# Designing a minibinder against an RloB-like protein

The target is an RloB-like protein from Cyanophyceae.

Target sequence: MSRNKERQSQSRSDKGFTERILGTRDTIPTFLIVCEGEKTEPNYFKSFPVSTRPEVTIIGASCETVAVVNKAIELMTAKKFDRVWCVFDRDPSKVNNTAHRFREALKIAAKENINVAYSNECFEIWYLLHFHYFNTGVPRSDYKKKLTKLLGCDYEKNSDDMYVKLEDKQTQAIKHAKNLLASYDPHEPENDNPATTVHLLVEELNRYIR

Starting binder: MSAEEEVEAELDALDDRLAEAGDDAGSVLTKLIMGLEPTFPPSFSEEDREQYARAFRALRELRRRRRQ

Backbone model:
Amino acid sequence: MSRNKERQSQSRSDKGFTERILGTRDTIPTFLIVCEGEKTEPNYFKSFPVSTRPEVTIIGASCETVAVVNKAIELMTAKKFDRVWCVFDRDPSKVNNTAHRFREALKIAAKENINVAYSNECFEIWYLLHFHYFNTGVPRSDYKKKLTKLLGCDYEKNSDDMYVKLEDKQTQAIKHAKNLLASYDPHEPENDNPATTVHLLVEELNRYIR
Amino acid sequence: MSAEEEVEAELDALDDRLAEAGDDAGSVLTKLIMGLEPTFPPSFSEEDREQYARAFRALRELRRRRRQ
């Protein structure tokens, strides 16, 4: 019984991935990752070398935090997923991203067993934590400047190589994110700035890379 | 092994049990970080749930002290 019927997406790096004995269906879970952003977060998570492609659905830039969660609920009702994550920011520059609505999104997600990888005030705090521990607020306008210095080249929101660029620093980024969250007691996600829980999603994906 | 490393290992073992029960280990941690009530699988006794919450609080305290 030859069989190579179970094809994986071949666009991913599969460093050290070995052939499957018997060609049985994988036990690797499927992920639904619903991102508020159209480019930054989807490009980053699509780059993870999991043995099965993460399914990533992008919500338009005009979506609010609650709308991202409602989209995830819609998608998980239509199809079964083993892991469901929402990725969104606590961005007070957006009219509909109030503290109240951010908390509401977190409560709805928790009720539906949807996990949230949030960042205050933006996803780029996760990138910054790859280089240094940061516990003081960085104005939103300064993230690009800081990342450009640290990367040694212009940071672009539509970049599709940030996973590869930062991969060797990911372990320290996880450590920094954990320490940053621990600095807040009690936790107030809508007020804790800077903060991110992206490391929790990263750790979950890492459990399933080759 | 440091006290922090011991508590981390305890949480890792509990997370592995969550994953074996078919649950998302990130779901429990995420809810605790958010200050929300986590949902545990039926295989987790009340004692197991208390152990998880206690280990989470202990780890947070140890990390807070280390940074000061």

None of these binders has been made or tested, so every structure and every effect on binding is a computed prediction.

## 1. Binder positions 30 and 60

What happens with serine in place of both Thr30, in helix 2, and Arg60, in helix 3? The starting design has no reliable placement on the target, so neither has known contacts.

Prediction: The pair is predicted to be harmful. The placement stays uncertain, leaving no contacts to explain the loss, and the starting sequence remains the working design.

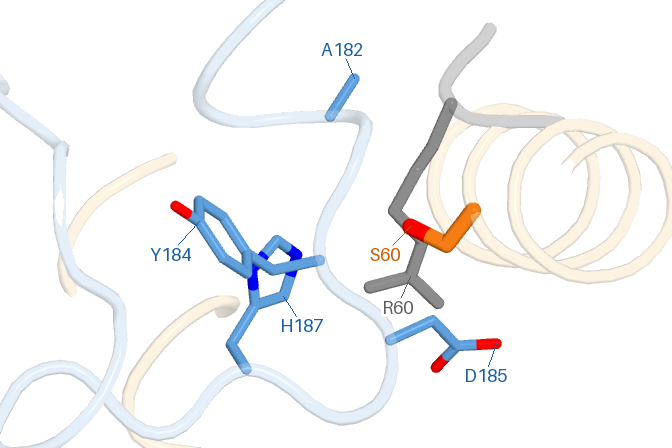
Serine in place of Arg60 near the target's Ala182, Asp185 and His187, with the old side chain gray, the new one orange and target residues blue. Throughout, dashed lines are the polar contacts of just the one model drawn; only those that persist from model to model count as bonds in the text.

## 2. Binder positions 24 and 56

How does the binder fare with alanine in place of Asp24, in a loop, and leucine in place of Phe56, in helix 3? Neither original has an established partner.

Prediction: This candidate is predicted to bind more weakly and is set aside. It finds no dependable position, so the cause is unclear.

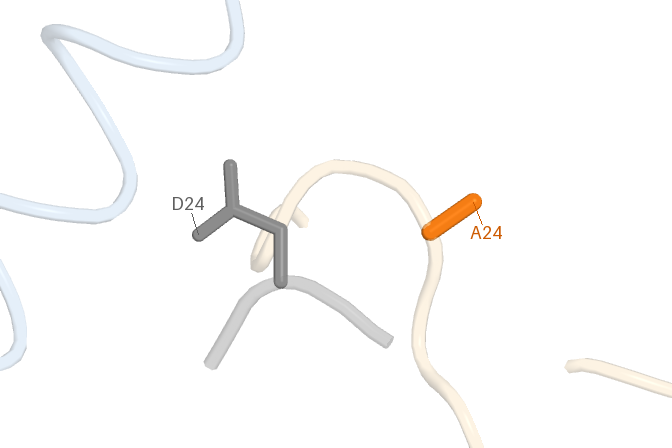
Alanine in place of Asp24, with the binders superimposed and no target residue close enough to draw.

## 3. Binder positions 31, 66 and 67

What about glutamate in place of Lys31 in helix 2, with alanine in place of Arg66 and glutamine in place of Arg67 in helix 3? All three originals are positively charged, with contacts still unknown.

Prediction: The result is a predicted loss, and the substitutions are dropped. With the docking unresolved, none can be singled out.

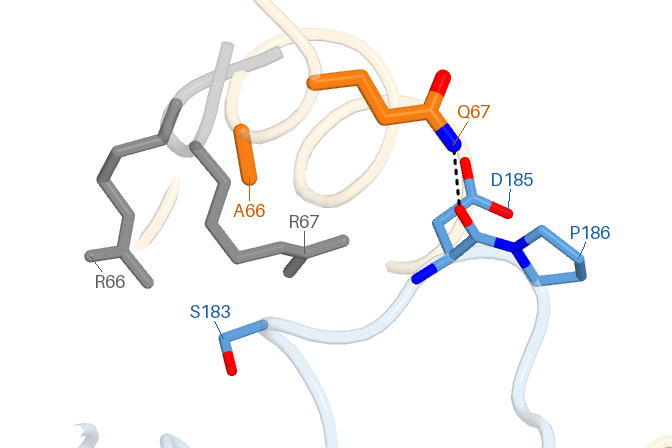
Alanine in place of Arg66 and glutamine in place of Arg67, superimposed near the target's Ser183, Asp185 and Pro186.

## 4. Binder positions 36, 63 and 66

What do aromatic rings do, with phenylalanine in place of both the loop residue Leu36 and Arg63 of helix 3, and tyrosine in place of Arg66? Again, the originals have no assigned contacts.

Prediction: Together they are predicted to destabilize the complex. No trustworthy interface appears to suggest why, and the working design stands.

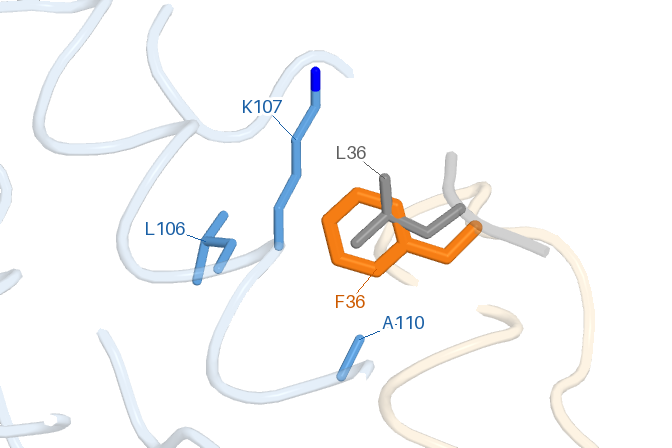
Phenylalanine in place of Leu36 near the target's Leu106, Lys107 and Ala110.

## 5. Binder positions 24 and 67

What follows from serine in place of Asp24 and glutamine in place of Arg67? Both originals are charged, and neither has a known partner.

Prediction: A large predicted gain makes this the working design, now with a defined interface. Ser24 hydrogen-bonds to the target's Glu204, while Gln67 rests against the target's Asn179 and bonds to its backbone. Aspartate would probably be repelled by Glu204, whereas a hydroxyl can donate a bond to it. Yet alanine at 24 and glutamine at 67 each appeared in earlier losing combinations, so neither charge removal guarantees a gain, and the credit stays with the pair.

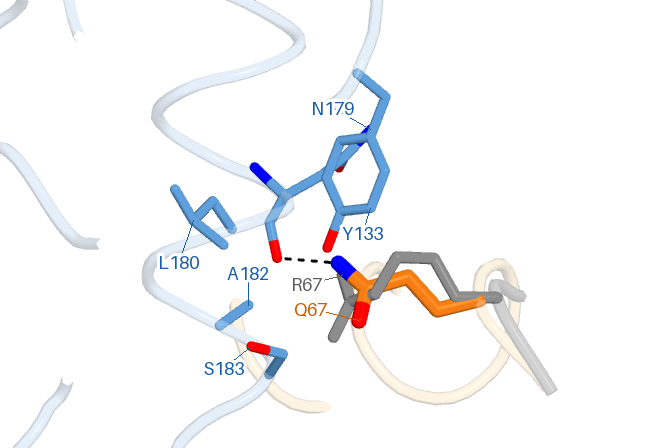
Glutamine in place of Arg67 beside the target's Tyr133, Asn179 and Ser183.

## 6. Binder positions 16 and 56

What is the effect of threonine in place of Asp16, in helix 1, and alanine in place of Phe56? Asp16 forms a salt bridge with the target's Arg207, and Phe56 grazes the target's His187.

Prediction: The candidate is predicted to bind more weakly and is not kept. Thr16 still hydrogen-bonds to Arg207, but without the attraction of opposite charges, and Ala56 has no lasting target contact. The lost salt bridge is a plausible cause, though removing the ring could also loosen the binder's fold.

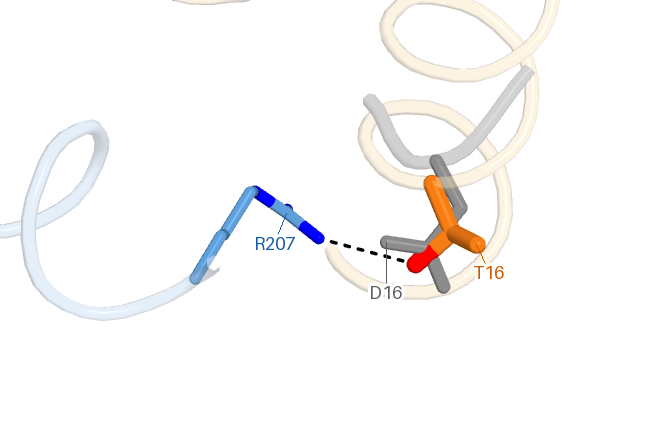
Threonine in place of Asp16 beside the target's Arg207.

## 7. Binder positions 15, 33 and 63

How about glutamine in place of both Asp15 and Arg63, with leucine in place of Ile33? Asp15, in helix 1, brushes the target's Arg207, and Ile33, in helix 2, nestles against its Leu181 and His187. Arg63 lies against the target's Ala182 and the like-charged Lys178.

Prediction: These are predicted to destabilize the complex severely, and are discarded. The binder loses its defined placement. Leucine branches differently from isoleucine and may fit this patch poorly, but any of the three could be responsible.

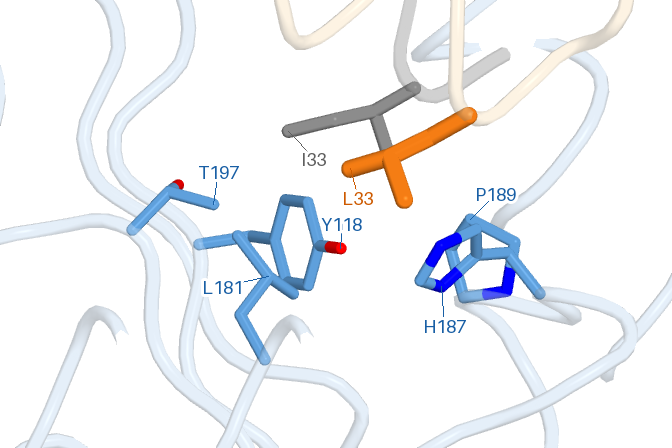
Leucine in place of Ile33 near the target's Leu181, His187 and Thr197.

## 8. Binder positions 20 and 63

What comes of two charge reversals, lysine in place of Glu20 and glutamate in place of Arg63? Glu20, in helix 1, just reaches the target's Arg25, while Arg63 sits close to the target's positive Lys178.

Prediction: The pair is predicted to be harmful, so the working design is unchanged. Lys20 has no stable partner, and Glu63 lies against the target's Asn179 and Ala182 without pairing with Lys178. The binder's Arg66 now approaches the target's Lys175, and Ser24 loses its bond to Glu204. One repulsion seems to have been traded for another, at the cost of a hydrogen bond.

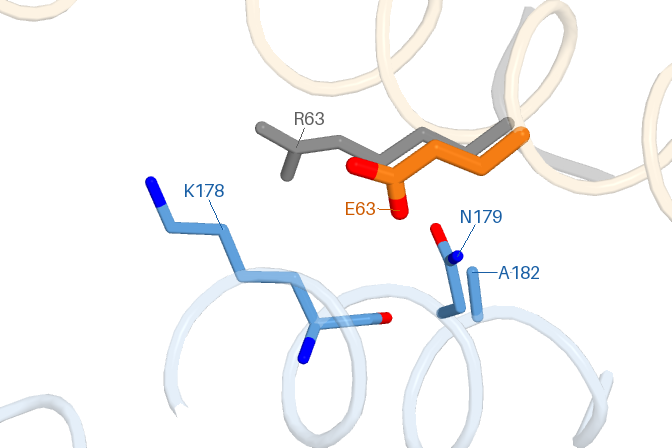
Glutamate in place of Arg63 beside the target's Lys178, Asn179 and Ala182.

## 9. Binder position 60

What does glutamine in place of Arg60 do on its own? The arginine leans on the target's Ala182 and His187, hydrogen-bonds to that histidine and forms a salt bridge with the target's Asp185.

Prediction: The substitution is predicted to stabilize the complex and joins the working design. Gln60 gives up the salt bridge but keeps the Ala182 contact and the His187 bond, and the binder's Arg64 gains a bond to the backbone of Ala182. A neutral amide long enough to reach His187 may let this arginine-rich helix settle more comfortably.

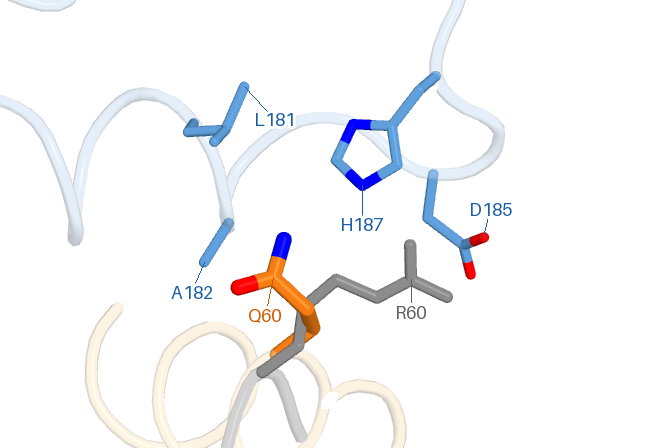
Glutamine in place of Arg60 beside the target's Ala182, Asp185 and His187.

## 10. Binder positions 16, 20 and 34

What happens with tryptophan in place of both Asp16 and Met34, and tyrosine in place of Glu20? Asp16 pairs with the target's Arg207, Glu20 skims its Arg25, and Met34, in helix 2, rests on its Leu106 and Lys107.

Prediction: The predicted loss is large, and nothing is carried forward. The binder no longer docks reliably. Losing the salt bridge and replacing a flexible methionine with a rigid ring could both contribute.

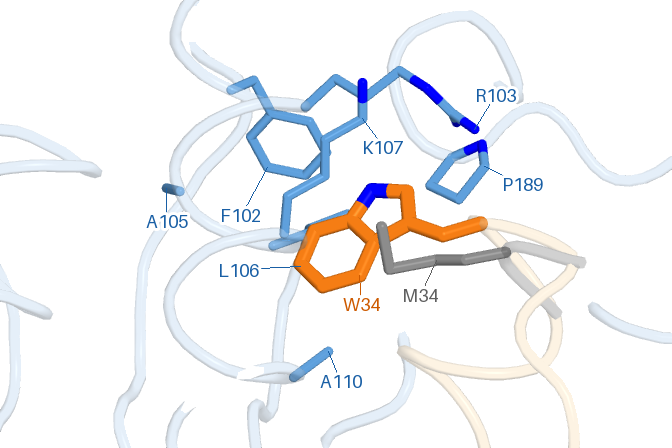
Tryptophan in place of Met34, with the designs superimposed near the target's Arg103, Leu106 and Lys107.

## 11. Binder positions 15 and 31

What if the charges stay the same, with glutamate in place of Asp15 and arginine in place of Lys31? The backbone of Asp15 now hydrogen-bonds to the target's Arg207. Lys31 lies against the target's Ala110 and bonds to its backbone and to Asn113.

Prediction: This candidate is predicted to bind far more weakly and is dropped. Arg31 keeps the lysine's contacts, while Glu15 loses the backbone bond and only grazes Arg207. The binder's Ser24 and Met34 add packing against the target's Glu204 and Arg103, respectively. Suspicion falls on position 15, but the contacts hardly explain so large a loss.

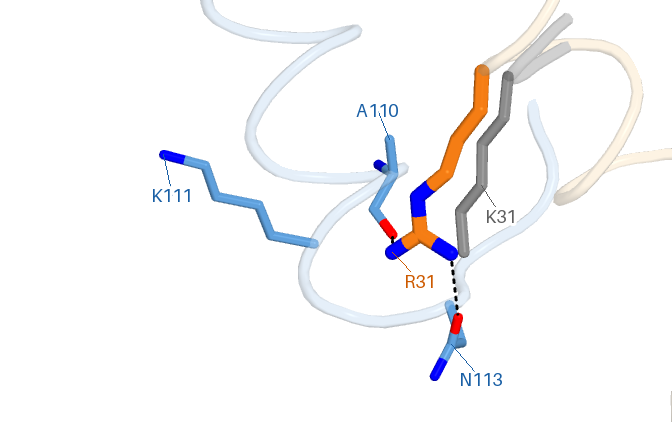
Arginine in place of Lys31 beside the target's Ala110, Lys111 and Asn113.

## 12. Binder positions 20 and 67

How does the design respond to lysine in place of Glu20 and arginine in place of Gln67? Glu20 has its marginal contact with the target's Arg25. Gln67 sits against the target's Asn179, hydrogen-bonding to its backbone and to Tyr133.

Prediction: A predicted loss leaves the working design as it was. Arg67 lies against the target's Tyr133 and Ser183 without the glutamine's bonds, and Lys20 again finds no steady partner. The amide probably suits this polar site better, although the lysine may share the blame.

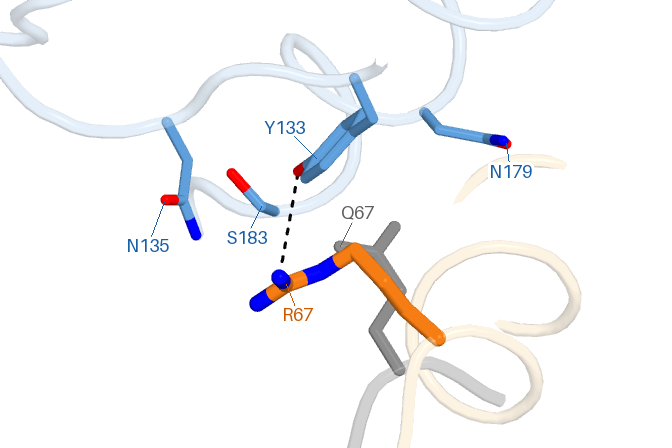
Arginine in place of Gln67 beside the target's Tyr133, Asn179 and Ser183.

## 13. Binder positions 19, 20 and 29

What about leucine in place of Ala19, lysine in place of Glu20 and phenylalanine in place of Leu29? In helix 1, Ala19 touches the target's Arg207 and Glu20 brushes its Arg25. In helix 2, Leu29 meets the target's Leu200.

Prediction: The trio is predicted to be harmful and is not retained. Leu19 extends to the target's Glu204, Phe29 adds its Leu181 and Thr197, and the binder's Met34 reaches its Arg103. However, the binder's Ile33 loses Leu181, perhaps displaced by the ring. Lys20, still unpartnered, is also suspect, since it brings positive charge near target arginines.

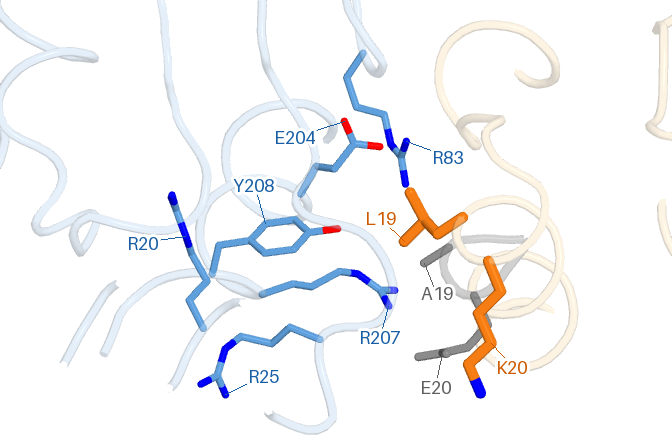
Leucine in place of Ala19 and lysine in place of Glu20 near the target's Arg25, Glu204 and Arg207.

## 14. Binder positions 29 and 30

What do two amides do, glutamine in place of Leu29 and asparagine in place of Thr30? Leu29 rests on the target's Leu200, and Thr30 only just meets Val116, in a target strand.

Prediction: Tighter binding is predicted, and this becomes the working design. Gln29 keeps the Leu200 contact, and Asn30 hydrogen-bonds to the backbone of Val116. The binder's Ser27 now bonds to the target's Asn115 through its side chain instead of its backbone. Ser24 and Arg64 gain packing against the target's Glu204 and Ser183, though Lys31 loses its bond to Ala110. An amide suits exposed strand backbone, which may explain the gain, but neither substitution is tested alone.

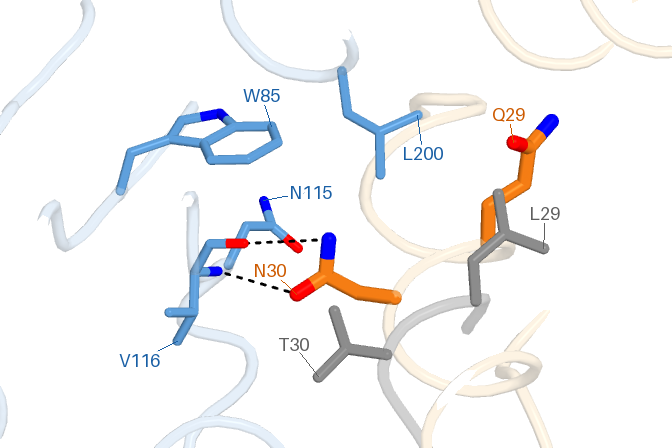
Glutamine in place of Leu29 and asparagine in place of Thr30 beside the target's Trp85, Asn115, Val116 and Leu200.

## 15. Binder position 64

What is the effect of tryptophan in place of Arg64, in helix 3? The arginine lies along the target's Ser183 and Asp185, forming a salt bridge with the latter.

Prediction: The substitution is predicted to be harmless but brings no clear gain, so arginine stays. Trp64 only skims the target's Ala182 and Ser183. The binder shifts, and its Ser24, Lys31 and Ile33 lose packing against the target's Glu204, Ala110 and Leu181. The salt bridge seems dispensable, though the contacts do not show what offsets these losses.

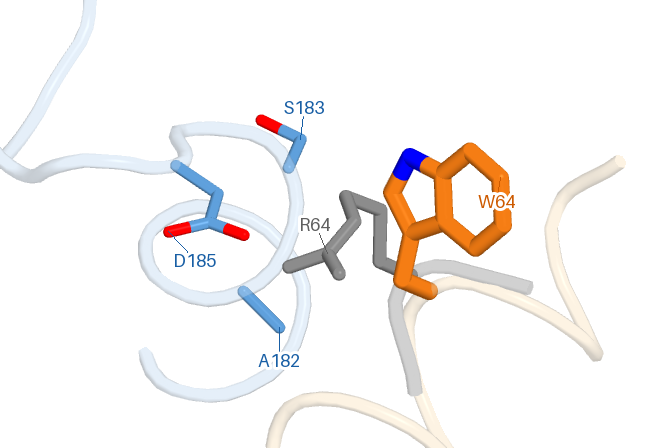
Tryptophan in place of Arg64 near the target's Ala182, Ser183 and Asp185.

## 16. Binder position 27

What follows from glutamate in place of Ser27, early in helix 2? The serine hydrogen-bonds to the target's Asn115.

Prediction: Glutamate is predicted to destabilize the complex, and serine is kept. Glu27 touches Asn115 without bonding to it, while the binder's Ser24 and Arg64 lose packing against the target's Glu204 and Ser183. The longer, charged side chain probably overshoots a partner that a short hydroxyl reaches well.

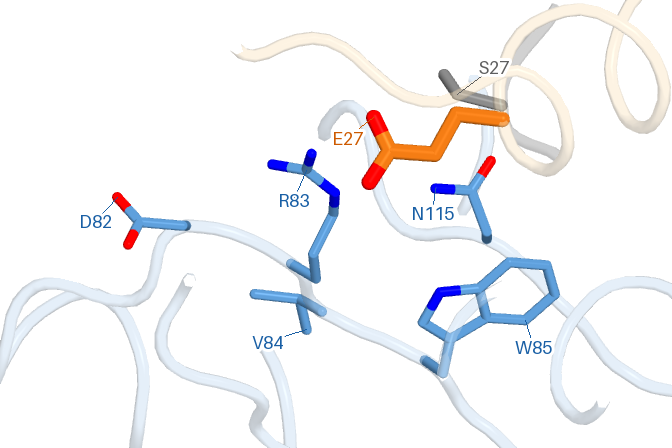
Glutamate in place of Ser27 near the target's Asp82, Arg83, Trp85 and Asn115.

## 17. Binder positions 25, 31 and 36

How does the binder fare with proline in place of Ala25, arginine in place of Lys31 and phenylalanine in place of Leu36? Ala25, at the start of helix 2, has no lasting target contact. Lys31 touches the target's Ala110 and bonds to its Asn113, while Leu36 grazes Ala110.

Prediction: The combination is predicted to be helpful and becomes the working design. Phe36 spreads across the target's Leu106, Lys107 and Ala110. Arg31 keeps the lysine's contacts and restores the bond to the Ala110 backbone, and Pro25 brushes the target's Glu204 and Arg207.

Nearby, the backbone of the binder's Gly26 bonds to Glu204, although Ser24 packs less closely there. The binder's Asn30 and Ile33 gain contact with the target's Trp85 and Thr197. The ring may cover the target helix more fully, and proline may steady the binder helix's first turn. Arg31 and Phe36 each appeared in earlier losing candidates, so the credit belongs to the combination.

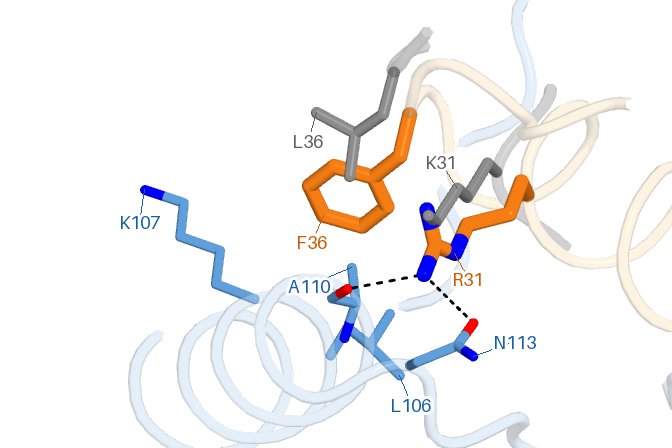
Arginine in place of Lys31 and phenylalanine in place of Leu36 beside the target's Leu106, Lys107, Ala110 and Asn113.

## 18. Binder positions 24 and 29

What happens with threonine in place of Ser24 and asparagine in place of Gln29? Ser24 rests against the target's Arg83 and hydrogen-bonds to its Glu204, while Gln29 lies on its Leu200.

Prediction: The pair is predicted to bind much more weakly and is set aside. Thr24 touches Arg83 and Glu204 but loses the hydrogen bond. Asn29 still meets Leu200, now joined by Asn30. The binder's Asp16 and Ala19 both lose the target's Arg207, suggesting that small changes in shape here can pull helix 1 away.

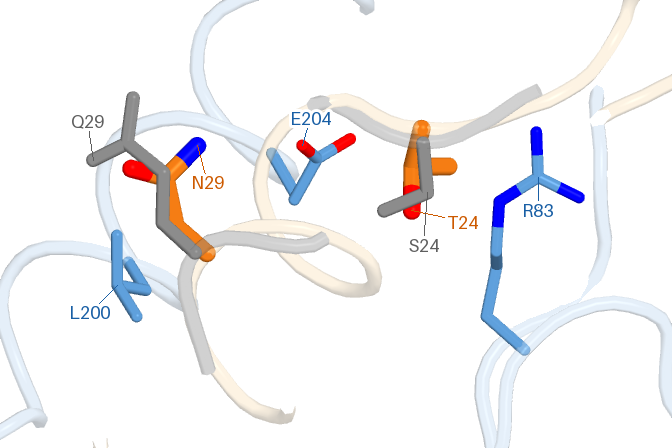
Threonine in place of Ser24 and asparagine in place of Gln29 beside the target's Arg83, Leu200 and Glu204.

## The resulting design

The best design overall is candidate 17, which carries the substitutions from candidates 5, 9 and 14 along with its own. It has a confidently modelled interface and is predicted to bind far more tightly than the starting design.

Final sequence: MSAEEEVEAELDALDDRLAEAGDSPGSVQNRLIMGFEPTFPPSFSEEDREQYARAFRALQELRRRRQQ

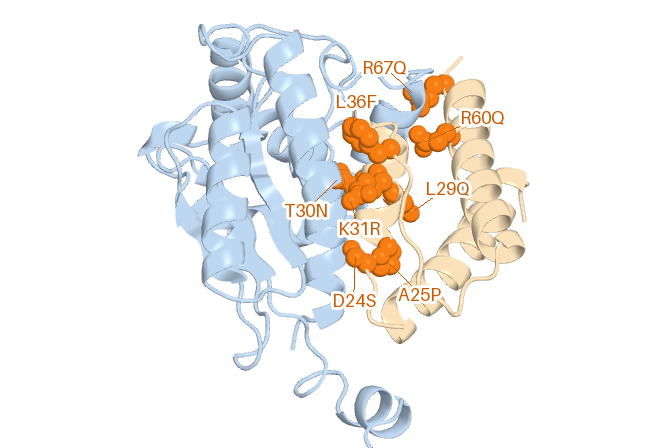
The whole final complex, with the target pale blue, the binder pale orange and side chains that differ from the start as orange spheres.

## What the predictions favor

In helix 1 and the following loop, the predictions favor aspartate at binder position 16 to pair with the target's Arg207, alanine at 19 beside it, and serine at 24 to bond with the target's Glu204. The binder's backbone at 22 and 23 holds the target's Arg83.

Around helix 2, they favor serine at 27 and asparagine at 30 for the target's Asn115 and Val116 backbone, with glutamine at 29 against its Leu200. Nonpolar contact comes from the binder's Ile33 against the target's Leu181, His187 and Thr197, and from Met34 and Phe36 around its Leu106. Proline at 25 and arginine at 31 are favored in company with Phe36.

In helix 3, they favor neutral glutamines at 60, for the target's His187, and at 67, for its Tyr133 and Asn179. Salt bridges to the target's Asp185 appear optional.

The predictions argue against glutamate at 27 and, less certainly because they come only in combinations, against lysine at 20, replacing Asp15 or Asp16, large rings at 29 or 34, and threonine at 24 paired with asparagine at 29. Throughout, well-placed hydrogen bonds appear to matter more than simply touching more of the target.